# Editing a minibinder against ribonuclease VapC

Target, ribonuclease VapC from Roseateles (possibly a single domain): MAAAGASHSTSTPRTTQQGQASQAPANQAGSPSRRRPQGGDVIVVDSSVWVDFFNGAESMERDTLRELIRRAPSQVVVPELVLYEVLCGFRDERQKRKAKEAFEALECVQSLSLQGAERAAQRYQDLRSKGITIRSHIDVLLASYCIDHDLVLLQRDRDFHPFAQHFGLRLLQPLH

Starting design, a 72-residue minibinder: MEFDDNESFFEVIRRRARNLSDDELDALAEEILNEYAGSSDPDFIFLALYRLFRERGLAEEFAEKYPDFFMR

Backbone model:
């Protein structure tokens, strides 16, 4: 299944003075975003960041998620893997209901597929061949899904870094 | 912000929005934002309103109008 990657080739890295305070192109062609996604990016947020968000724990990643939700909620996607991990972590039914309602405001998707599982397993084995063992299989599946579909991941767990280093996982930089 | 334990906050505001025009929906959103301005869960209120507008095809308009309301 081909990833639905946004085209990053803009015929208008214009430019000139448009859209931003800077002369930088309207859309930052070729530059990775340090604070927010480029237009058209789809963002997945890892469960640890969602937990910070719902618990009110302060972190740069939580603040980045709040900014994403306020400015571009249609770019945030919740895979069922994330939904599962977050809901499993609540012991209070009232808080679980609030988290579920928040996810229902966003685009929830099914990320798992047979071919996706095979690719994720191969990436897990490739990392193991390099001496790197990812403890969470959910993290492997989530990272692999993001790689397959050219999605950007907001996370605070260093276990995702090998996927960026070896397989091109795109990580969103938190706000400062 | 606590609501009746037996009723979803989203369903309450969806019911209030039934049969409203787009302009009336904007007025309701402002009323809800003011009604819950002291809420301990401003992000939850924002997401519920965003969902309401999204169901009407107005998600982008809402995000443009209210991006900073609860960040002040």
């Amino acid at each position: 299944m081909a990833a639905a990657g946004a085209s990053h080739s803009t015929s208008t890295p214009r430019t000139t003075q448009q859209g931003q305070a800077s002369q930088a192109p309207a859309n930052q062609a070729g530059s990775p975003s340090r604070r927010r996604p480029q237009g058209g990016d789809v963002i997945v947020v890892d469960s640890s960041v969602w937990v910070d968000f719902f618990n009110g724990a302060e972190s740069m990643e939580r603040d980045t998620l709040r900014e994403l939700i306020r400015r571009a909620p249609s770019q945030v996607v919740v895979p069922e893997l994330v939904l599962y991990e977050v809901l499993c972590g609540f012991r209070d039914e009232r808080q679980k209901r609030k988290a579920k309602e928040a996810f229902e405001a966003l685009e929830c998707v099914q990320s798992l597929s047979l071919q996706g599982a095979e690719r994720a397993a191969q990436r897990y084995q490739d990392l193991r061949s390099k001496g790197i063992t990812i403890r969470s299989h959910i993290d492997v599946l989530l990272a692999s899904y993001c790689i397959d579909h050219d999605l950007v991941l907001l996370q605070r767990d260093r276990d995702f870094h090998p996927f960026a280093q070896h397989f091109g996982l795109r990580l969103l930089q938190p706000l400062h | 912000m606590e609501f009746d334990d037996n009723e979803s906050f989203f369903e309450v505001i969806r019911r209030r929005a039934r049969n409203l025009s787009d302009d009336e929906l904007d007025a309701l959103a402002e009323e809800i934002l003011n009604e819950y301005a002291g809420s301990s869960d401003p992000d939850f209120i924002f997401l519920a309103l965003y969902r309401l507008f999204r169901e009407r095809g107005l998600a982008e308009e809402f995000a443009e109008k209210y991006p900073d309301f609860f960040m002040r």

The binder's third helix lies across a mostly helical face of the target. Target Phe53, Ile69, Pro73, Ala102, Ala105 and Leu106 offer a hydrophobic surface, bordered by the charges of Arg66, Arg70, Lys98 and Glu104. Structures and outcomes alike come from prediction, with nothing measured in an assay. Each trial edits the parent sequence, the best design up to that point.

## Trial 1: R51K

In this model, R51K appears to leave the binder worse at binding the target. Binder Arg51, in helix 3, rests against target Glu104 and Ala105 and forms a salt bridge with Glu104. Lysine keeps the packing but loses the bridge, perhaps because its single amine lacks the reach and geometry of a guanidinium group.

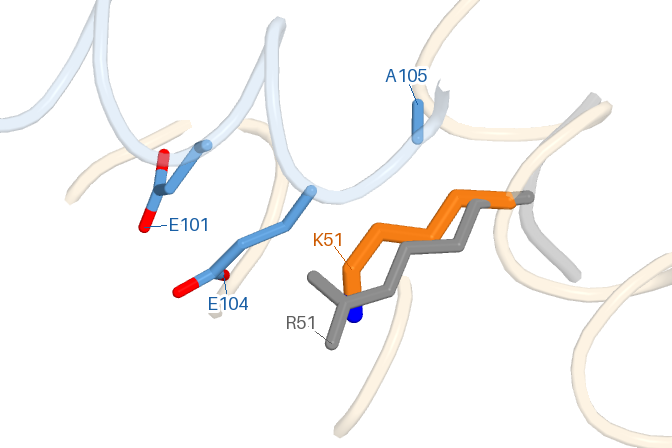
R51K near target Glu101, Glu104 and Ala105, with the old side chain gray, the new one orange and target residues blue. Here and below, any dashes link polar atoms that lie close in one sampled model; the text goes by what most predictions agree on, which may be fewer bonds.

## Trial 2: D41E and F46V

Given D41E and F46V, both in helix 3, the model would expect diminished binding. Binder Glu41 keeps the aspartate's salt bridge to target Lys98, though not its packing. Val46 only grazes target Ile69 and Arg70, which Phe46 covers. Losing the ring is a plausible cause, but the edits are not separated.

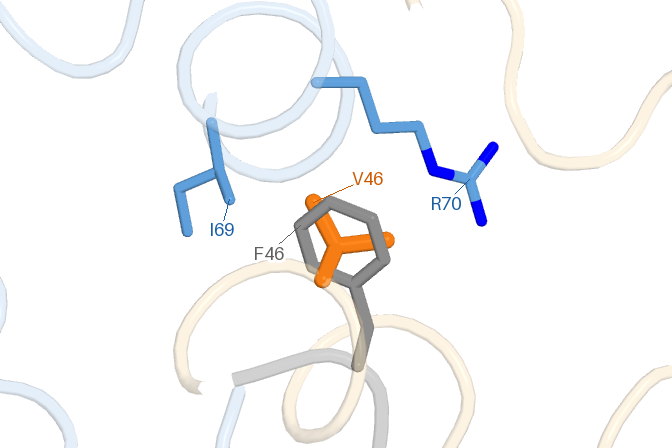
F46V beside target Ile69 and Arg70.

## Trial 3: E2D and D4P

Once E2D and D4P enter the binder's N-terminal loop, the predicted interaction is essentially unaltered. Shortening Glu2 removes its packing and salt bridge with target Arg94, while Pro4 gains a backbone hydrogen bond to target Arg97. These may offset each other, or the loop may contribute little.

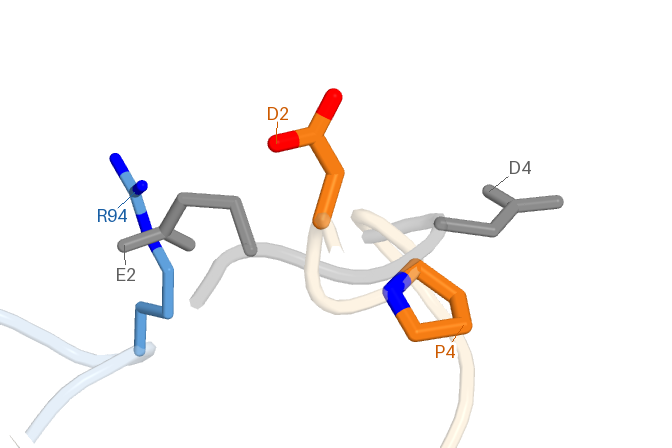
E2D and D4P with target Arg94.

## Trial 4: D5P and S40P

The loop edits D5P and S40P appear to leave modelled binding no better or worse. Binder Asp5 only brushes target Arg94 and Arg97, whereas proline sits against Arg94 and hydrogen-bonds to Arg97 through the backbone. Position 40 makes no lasting contact either way. The added contacts bring no evident benefit.

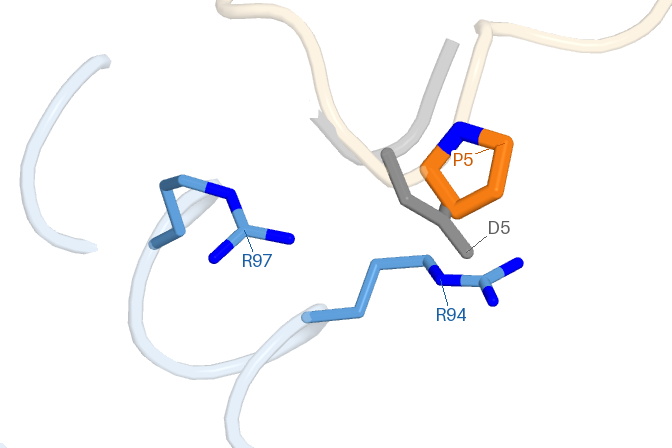
D5P beside target Arg94 and Arg97.

## Trial 5: Y50L

Given Y50L, the model expects weaker binding. Binder Tyr50, in helix 3, spans target Pro73 and Ala105, but leucine reaches only Pro73. Binder Leu47 and Arg54 also lose packing, and new hydrogen bonds from binder Glu60 to target Ser74 do not compensate. This patch seems to need the breadth of a ring.

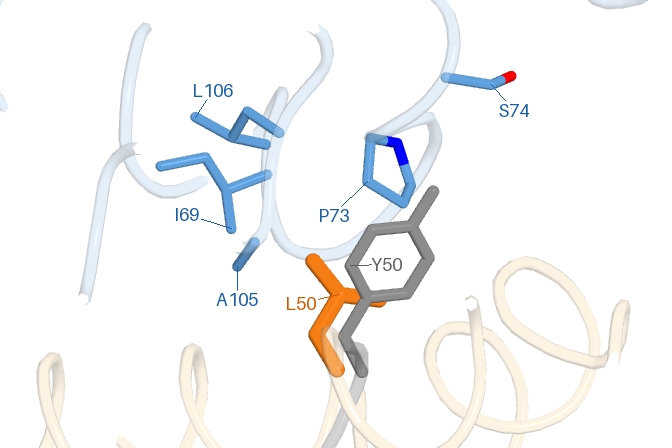
Y50L among target Ile69, Pro73, Ser74, Ala105 and Leu106.

## Trial 6: D5P and R51K

Once D5P and R51K are introduced together, the predicted interaction weakens. Binder Pro5 finds no steady partner, Lys51 again lacks the bridge to target Glu104, and the binder shifts on the target. Since R51K alone is already unfavorable, it is the likelier cause.

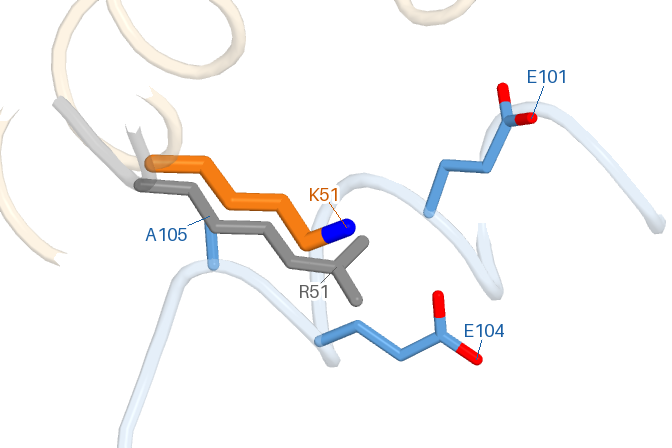
R51K near target Glu101, Glu104 and Ala105.

## Trial 7: P67A

In this model, P67A appears to make the binder better at binding. In helix 4, binder Pro67 scarcely reaches target Arg70. Alanine nestles against target Arg70 and Arg71 and makes a backbone hydrogen bond to Arg70. Removing proline's constraint may let the helix settle closer. P67A joins the parent sequence.

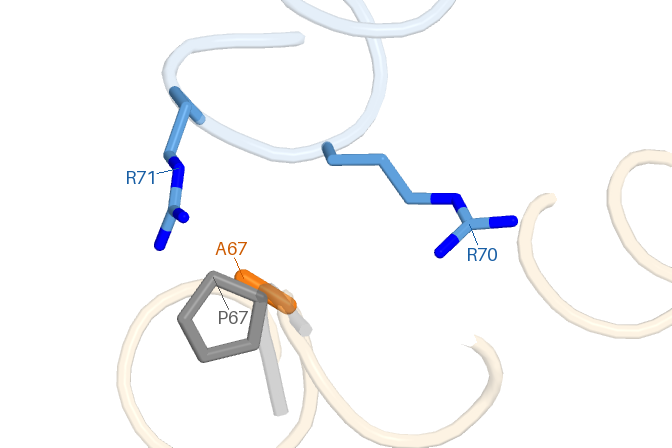
P67A beside target Arg70 and Arg71.

## Trial 8: D41E and P42I

Given D41E and P42I, the model would expect improved binding. Binder Glu41 retains the bridge to target Lys98 without the packing, and position 42 trades a glancing contact with target Arg70 for one with Arg66. Elsewhere, binder Phe44 exchanges target Glu101 for the more hydrophobic Phe54. The contacts do not clearly explain the gain or assign it to either edit. Both are carried forward.

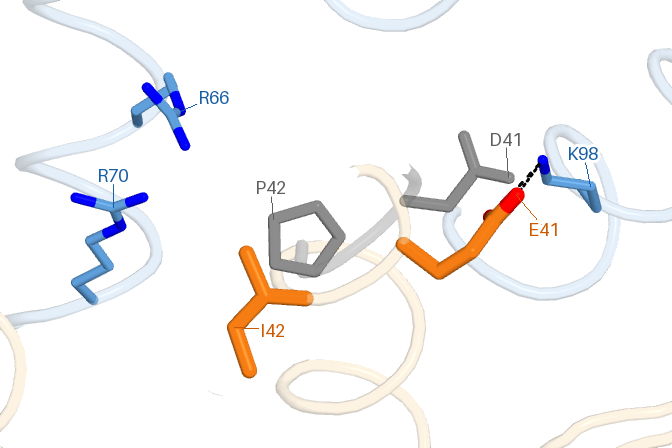
D41E and P42I with target Arg66, Arg70 and Lys98.

## Trial 9: A59G and E60D

With A59G and E60D in helix 4, the predicted interaction strengthens. Neither original residue holds a target contact, nor does Gly59. Binder Asp60 just reaches target Ser74, and binder Ala63 regains contact with target Pro73, lost in the previous trial. The helix may be seating better, though the evidence is thin. Both edits enter the parent sequence.

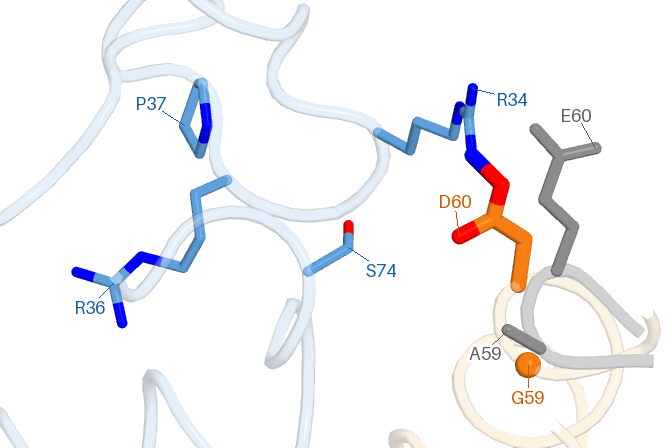
E60D and A59G with target Arg34, Arg36, Pro37 and Ser74.

## Trial 10: F9Y and L47Q

F9Y and L47Q appear to leave the binder worse at binding in this model. In helix 1, binder Tyr9 loses the backbone hydrogen bond Phe9 makes to target Glu101. Binder Leu47 sits among target Ile69, Ala102, Ala105 and Leu106; glutamine gives up Leu106 and hydrogen-bonds to the Ala102 backbone. Burying a polar amide here is probably costly, although F9Y may share responsibility.

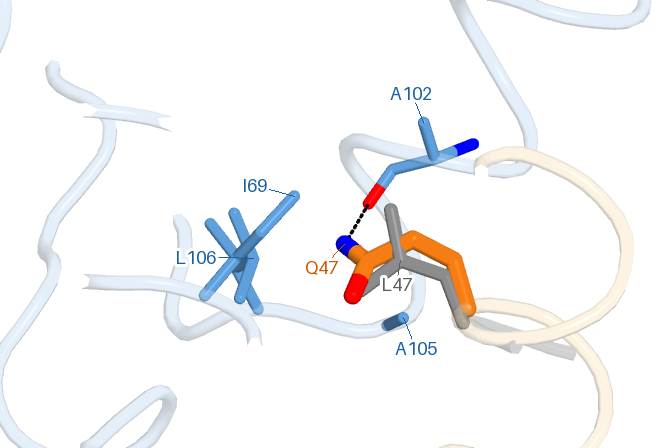
L47Q among target Ile69, Ala102, Ala105 and Leu106.

## Trial 11: R51K

Given R51K in the current parent sequence, the model expects diminished binding. Binder Lys51 still lies against target Glu104 and Ala105 without the salt bridge. The repeated result suggests that positive charge alone is insufficient here.

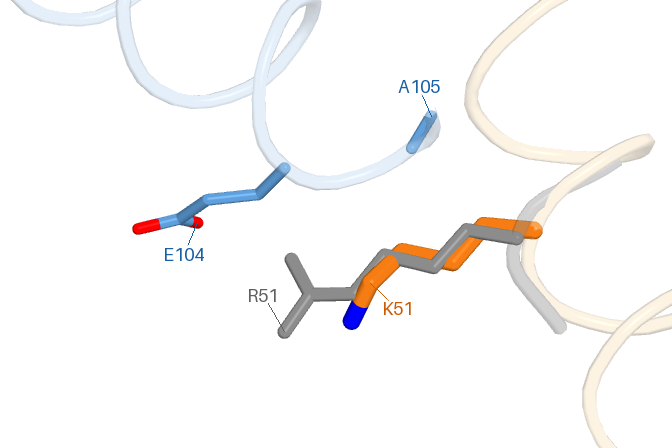
R51K beside target Glu104 and Ala105.

## Trial 12: E2D

Once E2D is introduced alone, the predicted interaction persists much as before. In this parent sequence, binder Glu2 has already lost its hold on the target, and aspartate makes no lasting contact either, so there is probably little to lose.

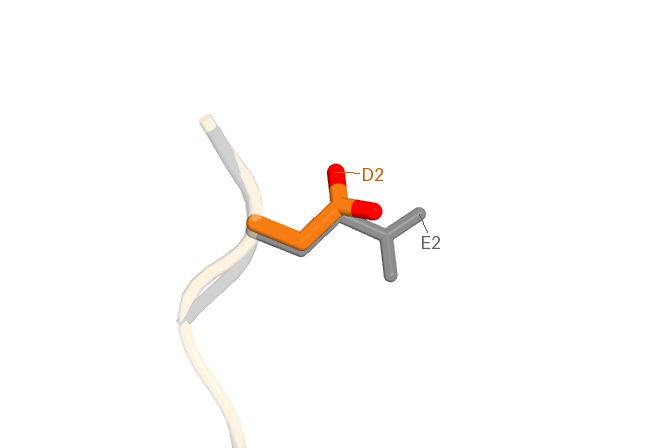
E2D, with no target residue close enough to be drawn.

## Trial 13: F70Y

In this model, F70Y appears to leave binding no better or worse. Either ring at binder position 70, in helix 4, lies against target Arg70, and the hydroxyl finds no partner. Elsewhere, binder Asp60 gains a hydrogen bond to target Ser74, while binder Asp43 loses its bridge to target Arg70.

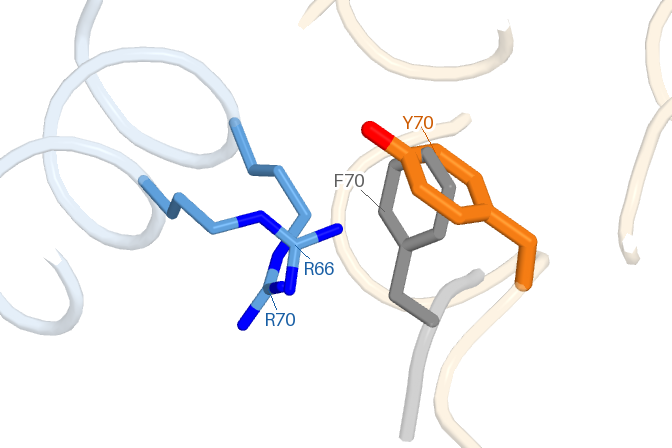
F70Y near target Arg66 and Arg70.

## Trial 14: E64A

Given E64A, the model would expect roughly unaltered binding. Neither glutamate nor alanine at this helix 4 position engages the target steadily, which likely explains why the charge is dispensable.

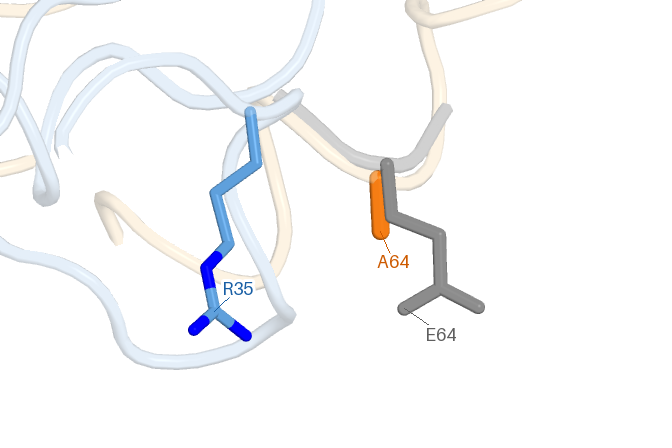
E64A with target Arg35.

## Trial 15: F69I and F70A

Once F69I and F70A are introduced, the predicted interaction strengthens. Binder position 69 stays clear of the target. Binder Ala70 keeps the ring's contact with target Arg70 and adds a backbone hydrogen bond to it. Binder Ala67 now meets target Arg70 again, and binder Met71 reaches target Glu67. Shedding aromatic bulk may let helix 4 approach more closely, though neither edit is isolated. Both are carried forward.

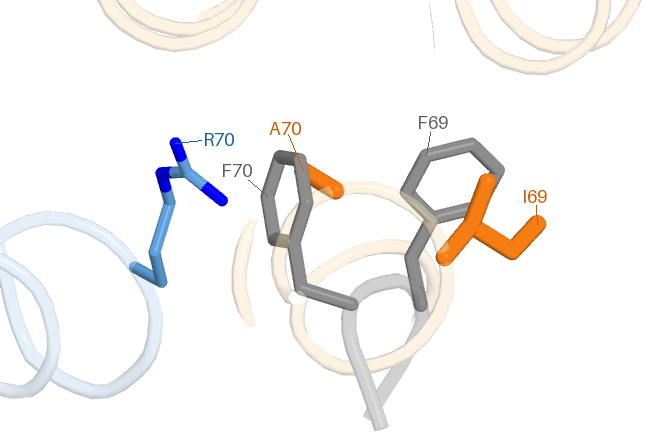
F70A and F69I with target Arg70.

## Trial 16: F46L

F46L appears to worsen modelled binding. Binder Leu46 still contacts target Ile69 and Arg70, but binder Arg54, Asp60 and Ala70 each lose an interaction. Together with the valine result, this suggests that a flat aromatic face fits here better than a branched aliphatic chain.

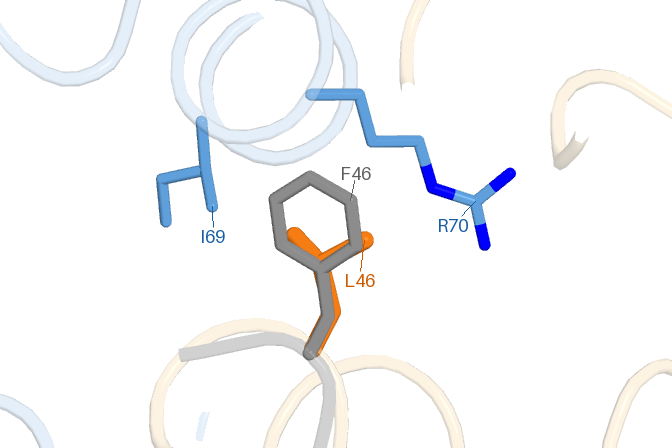
F46L beside target Ile69 and Arg70.

## Trial 17: I13V and A70F

Given I13V and A70F, the model expects weaker binding. Position 13, in helix 1, stays off the target. The restored binder Phe70 touches target Arg70 without alanine's backbone hydrogen bond. The binder shifts, its Asp43 loses the bridge to target Arg70, and its Met71 disengages. Crowding by the ring would fit, but I13V could also disturb the fold.

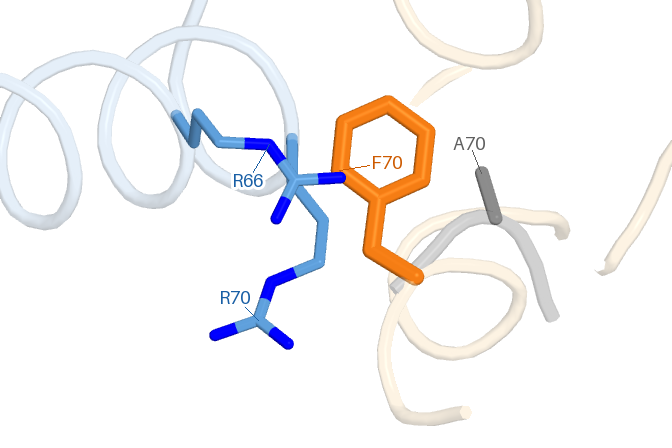
A70F near target Arg66 and Arg70.

## Trial 18: A63S and A70R

With A63S and A70R, the predicted interaction remains about the same. Binder Ser63 only skims target Pro73, where alanine sits snugly, and the binder's new Arg70 makes no steady contact. Binder Leu47 gains target Phe53 and Leu106, perhaps compensating. Position 70 therefore seems to tolerate a long, flexible side chain, and its hydrogen bond is not essential.

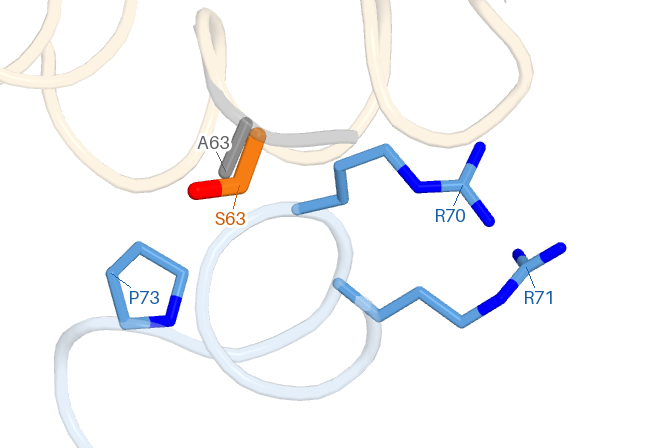
A63S near target Arg70, Arg71 and Pro73.

## The resulting design

The best design, from trial 15, carries D41E, P42I, A59G, E60D, P67A, F69I and F70A. It is predicted to bind far better than the start, with a confidently modelled interface.

Final sequence: MEFDDNESFFEVIRRRARNLSDDELDALAEEILNEYAGSSEIDFIFLALYRLFRERGLGDEFAEKYADIAMR

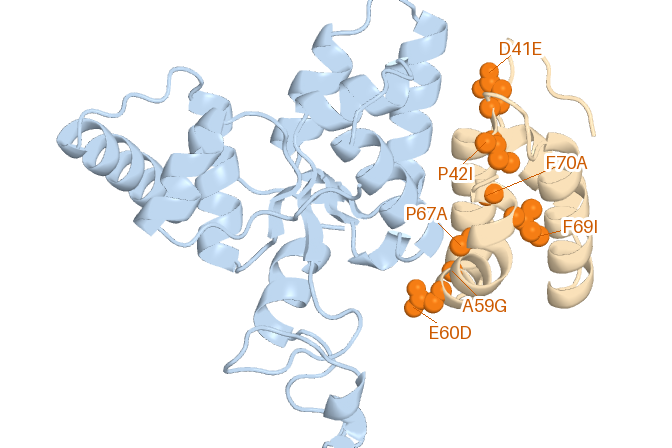
The final complex, with the target pale blue, the binder pale orange and side chains that differ from the start as orange spheres.

## What this target wants

The predictions favor a hydrophobic face on binder helix 3: Phe46 against target Ile69 and Arg70, Leu47 among target Ile69, Ala102 and Ala105, and Tyr50 across target Pro73 and Ala105. Around it, they favor arginine at binder position 51 for target Glu104. Other contacts persist from the start, though their necessity is untested: an acid at binder position 41 pairs with target Lys98, binder Asp43 pairs with target Arg66 and Arg70, and binder Arg54 hydrogen-bonds to the target backbone at residues 104 to 106.

In helix 4, the predictions favor alanine over proline at position 67 and, less certainly, a non-aromatic residue at 70, both facing target Arg70. They argue against lysine at 51, aliphatic replacements at 46 or 50, and probably a polar side chain at 47. The edits tried in the N-terminal loop and at position 64 offer no predicted gain.